User: The target is Kelch-like protein 41a from Folsomia candida. How does this 77-residue minibinder sit on it?

Target sequence: MPPPKHISGFSLAHRLYEQYESGEHVDAAFSVGDRKLFLHKCMLCAASEEFRNIFRHQENLGSLDPNTISLPEETSLEAVKEFIVVIYFCEIDTTLEINLLLEVLSLCDKFLRDEFLDQCLIHVVENITKDNCAEICETHFVMPRCQVLFDVAWEYLKWSIIREQIGGTCDSKGI

Starting design: NSKEKLIERFAKFFETLIEKGIDFAEELTEVIRAKKSDDDDDDDDDVDSLVVSIVIILILNLVKRFARNLKKRLKRL

Backbone model:
Amino acid sequence: MPPPKHISGFSLAHRLYEQYESGEHVDAAFSVGDRKLFLHKCMLCAASEEFRNIFRHQENLGSLDPNTISLPEETSLEAVKEFIVVIYFCEIDTTLEINLLLEVLSLCDKFLRDEFLDQCLIHVVENITKDNCAEICETHFVMPRCQVLFDVAWEYLKWSIIREQIGGTCDSKGI
Amino acid sequence: NSKEKLIERFAKFFETLIEKGIDFAEELTEVIRAKKSDDDDDDDDDVDSLVVSIVIILILNLVKRFARNLKKRLKRL
């Protein structure tokens, strides 16, 4: 069934994110080192089948804290906060410093459903520039579902060099 | 362990860069030769030397960036 023509996702997502920030109706948490970030279980399960499976497994084991997801200790708190933004908005902030952006993408690659990851990848691909394409190429060794970023960034690097050698005309490649 | 897996992924990425670099060197050689093909261009060694230099510099710059990133990730482990 197609969605209604004039649905704006802006208001709902922002209202839910405001509840996350204020701690209203939160019923799940990320545990990162000695810190917890509380948020909404329904948002986690909607964005990630892996999180849904983790919750189900912890409930089946009778865990005392079944709604807390422990993230690896090496995960930076700042990356987790930006990852939460992705969970609520299905978008990634491409203005982040490139190392932080790649850390957030690594979390997205590891946990998110394909449609969420694909939306994030569209945004990142649209924002590949000559200034960030070299670092985006490193996504190949850490993010197996993000091969398209490497492929696009590598073409940017090649094209910029080819343009320097032939005076910048696109048609001179003899395609 | 996590450190070994990360180092192994870095090594695989380096292999990928070498393969991509070789392919790019062939592409760039063809582009440069096509631009100069008609006149007095009798020195394929000069074109090859230029292409190798360009591609090596590209790969070294990428490797430097990745080594820095790898060092940061290893410190977090």

Expert: All structures and outcomes here come from computation, not from laboratory measurement.

The binder lays two helices against a mostly helical surface. On the first, L6, R9 and F13 gather around target F141, L17 and K20 meet target W154, and F24 rests against target K158, I161 and I162. Binder E27 forms a salt bridge with target K158. On the second helix, L58 and L62 cover target W154 and L157, R65 pairs with target E135, and F66 and N69 meet target E138.

User: What does R73Y do in the first trial?

Expert: It is expected to help, and this design becomes the current lead. On the binder's second helix, R73 touches only target V142. Tyrosine keeps that contact, lies against target E138 and hydrogen-bonds to it. A ring tipped with a hydroxyl plausibly suits this partly nonpolar, partly acidic patch.

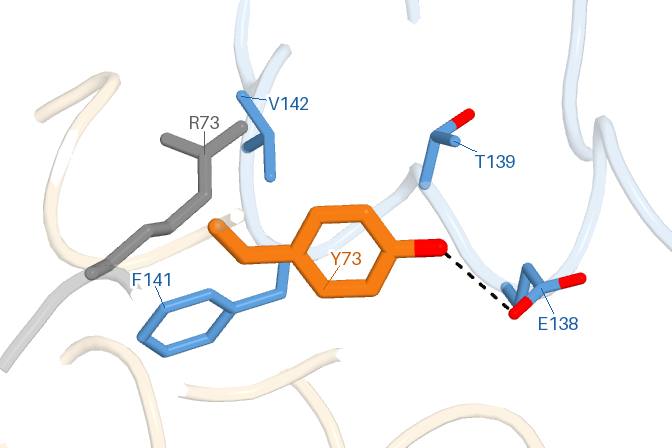
R73Y is shown with the old side chain in gray, the new one in orange, and target E138, T139, F141 and V142 in blue. Dashes in these pictures mark polar contacts in a single prediction; the text goes by what most predictions agree on, which may be fewer bonds.

User: What about Y73K at the same position?

Expert: It comes out behind in the prediction, so Y73 stays. Lysine finds no lasting partner, giving up the hydrogen bond to target E138 and the packing against E138 and V142. A positive charge near the glutamate apparently cannot replace the tyrosine's fit.

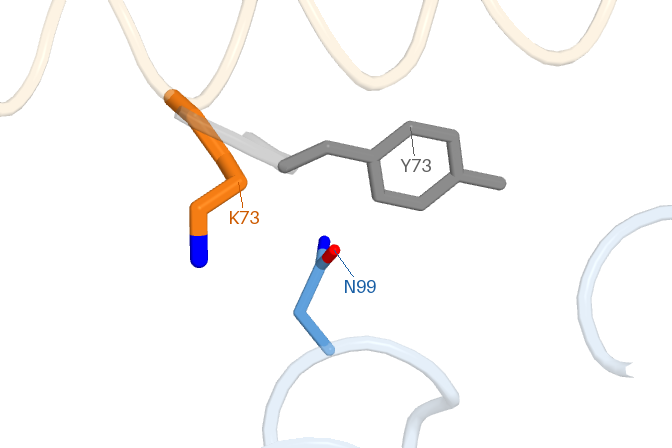
Y73K is shown with target N99.

User: How does K20I fare?

Expert: It is predicted to destabilize the complex and is dropped. On the first helix, K20 lies against target F150 and W154 while forming a salt bridge with target D151. Isoleucine still meets both rings but cannot pair with the aspartate, which is the likely cost.

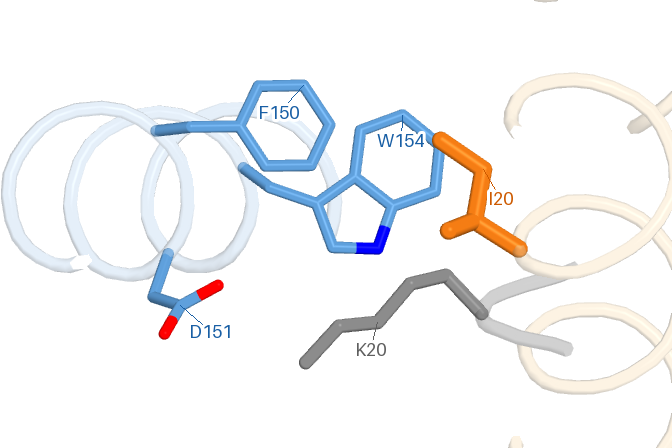
K20I appears beside target F150, D151 and W154.

User: And I59M?

Expert: This substitution is expected to hurt, so I59 remains. Either side chain only grazes target W154 from the second helix, so the local contacts do not explain the result. Elsewhere, the salt bridge from binder K20 to target D151 disappears, which may contribute.

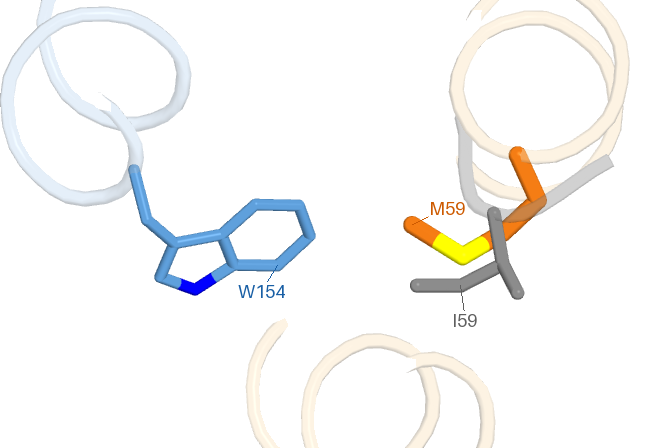
I59M is drawn with target W154.

User: What happens with R9K?

Expert: The prediction puts it behind the current lead. Early in the first helix, R9 rests against target F141 and P144. Lysine trades that packing for a hydrogen bond to the backbone of target F141. Arginine's broad, flat end may cover this surface better.

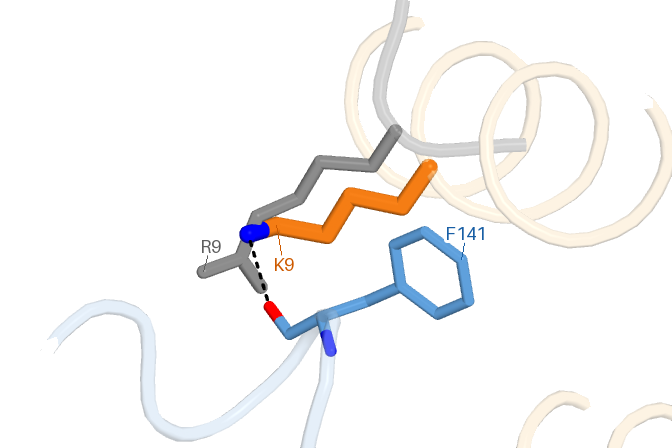
R9K is shown next to target F141.

User: What does R76M change?

Expert: The predicted outcome is essentially unchanged, and R76 is retained. Near the end of the second helix, methionine exchanges contact with target E103 for target S106 and V142, while its backbone still hydrogen-bonds to target K110. The gains and losses seem to cancel.

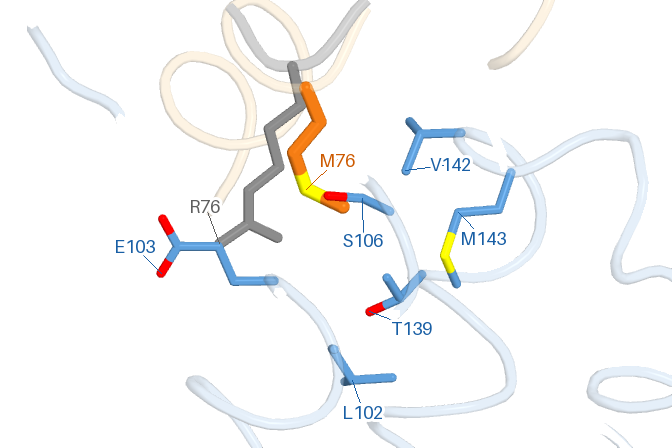
R76M appears among target residues including E103, S106 and V142.

User: How about F24L together with L77Y?

Expert: The pair is expected to hurt, and neither is kept. On the first helix, the smaller leucine still reaches target K158 and I162 but loses I161. At the binder's tail, tyrosine only brushes target F141, where L77 sits snugly. Either loss could matter, and this trial cannot separate them.

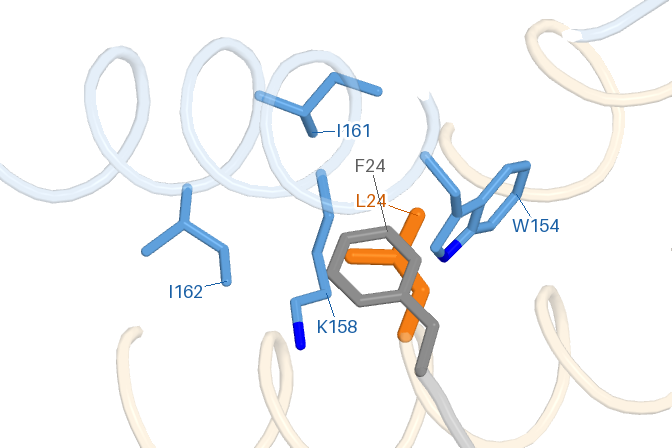
F24L is shown with target W154, K158, I161 and I162.

User: And K35A with Y73K?

Expert: Together they come out far behind in the prediction and are discarded. On the first helix, K35 touches target I166 and hydrogen-bonds to its backbone, whereas alanine hardly reaches it. Binder K73 again loses the tyrosine's contacts with target E138 and V142. Since Y73K alone costs less, removing K35 probably adds to the damage.

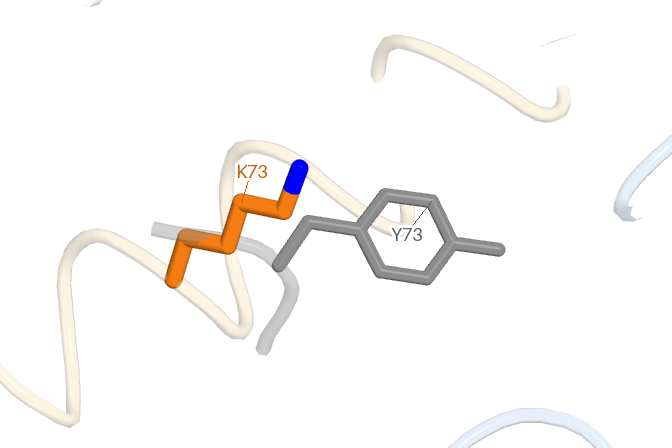
Y73K is shown with no target residue near enough to draw.

User: What is the outcome for G21S?

Expert: It is predicted to stabilize the complex and joins Y73 in the current lead. Glycine and serine both just skim target W154, so direct contact offers no explanation. Nearby, binder L17 moves from target F150 to W154. Replacing a flexible glycine may steady the first helix.

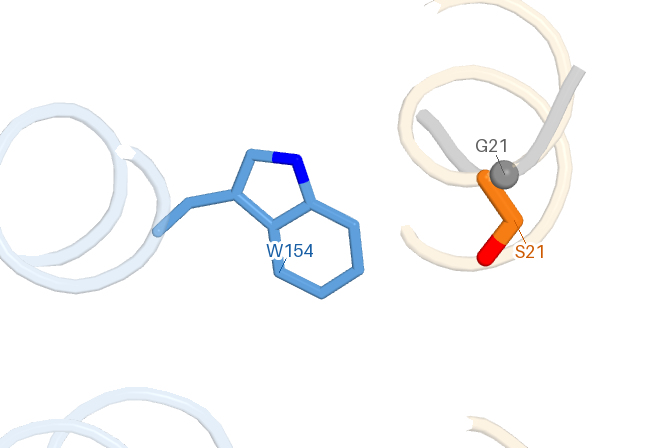
G21S is drawn beside target W154.

User: What does N69L do?

Expert: It is expected to hurt greatly, so N69 stays. Leucine lies against target E138 and F141 from the second helix, but cannot make the asparagine's hydrogen bond to E138. Binder Y73 also loses its hold on that glutamate. Covering a carboxylate while removing its polar partners is probably costly.

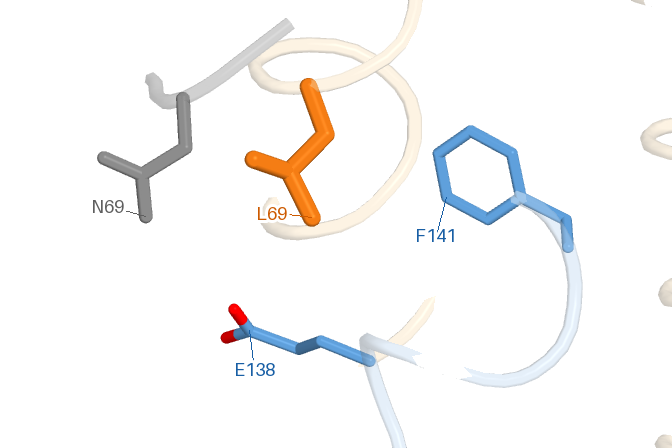
N69L appears with target E138 and F141.

User: How do D45A and N61Y fare together?

Expert: They come out ahead in the prediction, and both enter the current lead. Both lie on the second helix. Position 45 has no consistent contact with the target before or after, while Y61 reaches target L157, which asparagine does not. The ring may extend the nonpolar interface, and alanine may favor the helix, but neither substitution can be credited alone.

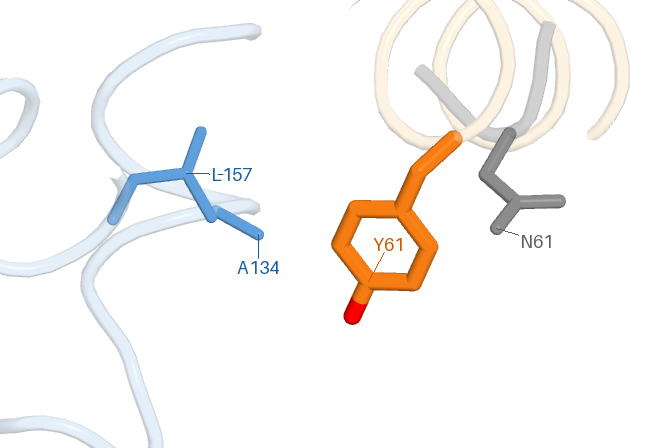
N61Y is shown with target A134 and L157.

User: What about Y73H?

Expert: It is predicted to destabilize the complex severely, so tyrosine remains. In the current lead, Y73 hydrogen-bonds to target E138 and nestles against E138, T139, F141 and V142. Histidine retains only target V142. As with arginine and lysine, it seems to lack the combination of bulk, reach and hydroxyl that fits here.

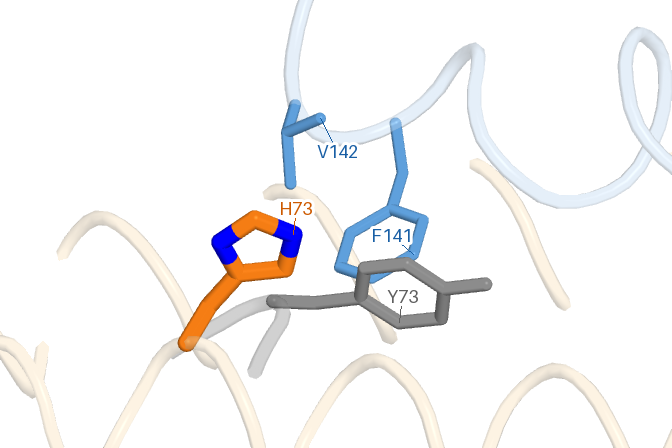
Y73H is drawn next to target F141 and V142.

User: And F66Y?

Expert: This trial falls far behind in the prediction, and F66 is kept. On the second helix, phenylalanine touches target E138 and F141, while tyrosine keeps only F141. The added hydroxyl may lack room or a suitable partner, displacing the ring.

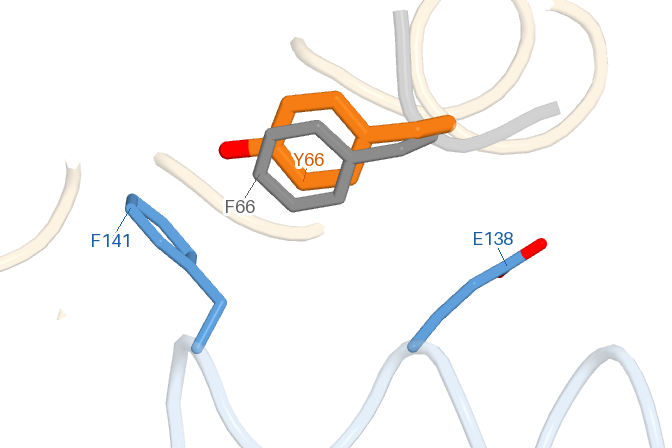
F66Y appears beside target E138 and F141.

User: What follows from L17F?

Expert: It is expected to hurt badly and is not carried forward. Both side chains meet target W154, but with phenylalanine the binder shifts on the target. Binder R9 loses contacts with target F141 and V142, and binder F13 leaves target E138. The larger ring may crowd the middle of the interface.

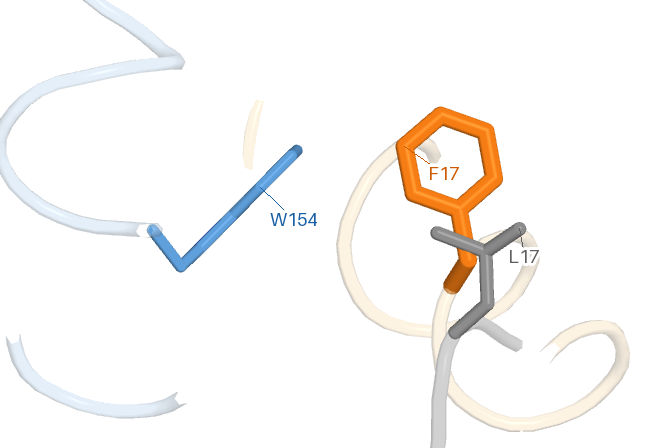
L17F is shown with target W154.

User: How does K20M compare?

Expert: The prediction places it far behind, so K20 stays. Methionine cannot reproduce the lysine's salt bridge to target D151. The binder's placement becomes too uncertain to say whether packing against target F150 and W154 survives. Losing the charge could explain both this and K20I, though not why methionine fares so poorly.

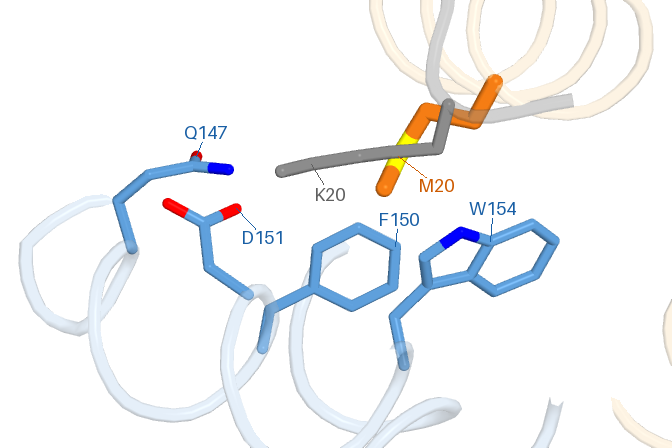
K20M is drawn with target Q147, F150, D151 and W154.

User: What about F24V with R76H?

Expert: The pair is predicted to destabilize the complex greatly, and neither is adopted. In the current lead, F24 rests on target K158 and I162, and R76 on target V142. The variant has no reliable modelled position, so its contacts cannot be read. Valine is smaller and less suited to helices, but its effect is not isolated.

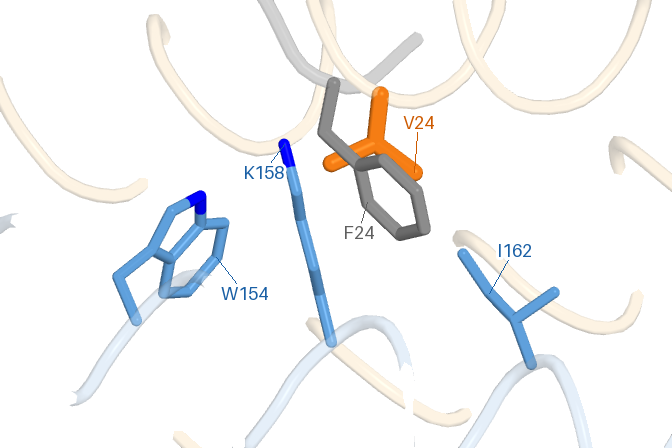
F24V appears with target W154, K158 and I162.

User: Which design is best overall?

Expert: The one carrying G21S, D45A, N61Y and R73Y. It comes out far ahead of the start in the prediction, with a confidently modelled interface.

Final design: NSKEKLIERFAKFFETLIEKSIDFAEELTEVIRAKKSDDDDDDDADVDSLVVSIVIILILYLVKRFARNLKKYLKRL

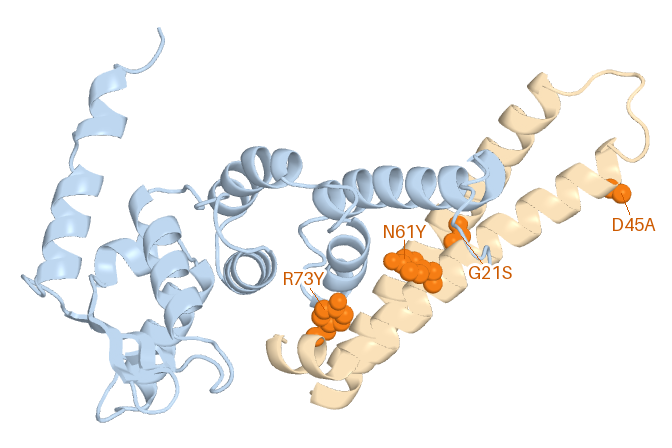
The whole final complex is shown with the target in pale blue, the binder in pale orange, and side chains that differ from the start as orange spheres.

User: What does this target want from a binder?

Expert: The predictions favor a long nonpolar face with well-placed polar partners. Binder R9, F10, F13 and F66 surround target F141, with arginine preferred over lysine at 9. Binder L17, L58, Y61 and L62 cover the patch around target W154 and L157, and binder F24 and L28 continue the surface to target I162.

The target's acidic residues favor hydrogen-bond donors and positive charges. Target E138 is met by binder R65, N69 and Y73, with tyrosine the best of the residues tried at 73. Lysine suits binder position 20, where it both touches aromatic rings and pairs with target D151. Serine is preferred over glycine at binder position 21, despite little direct contact.

In the binder, the predictions argue against nonpolar replacements at 20 and 69, a bulkier ring at 17, an added hydroxyl at 66 and methionine at 59. Shrinking F24 or K35 also looks unfavorable, though that evidence comes only from paired substitutions.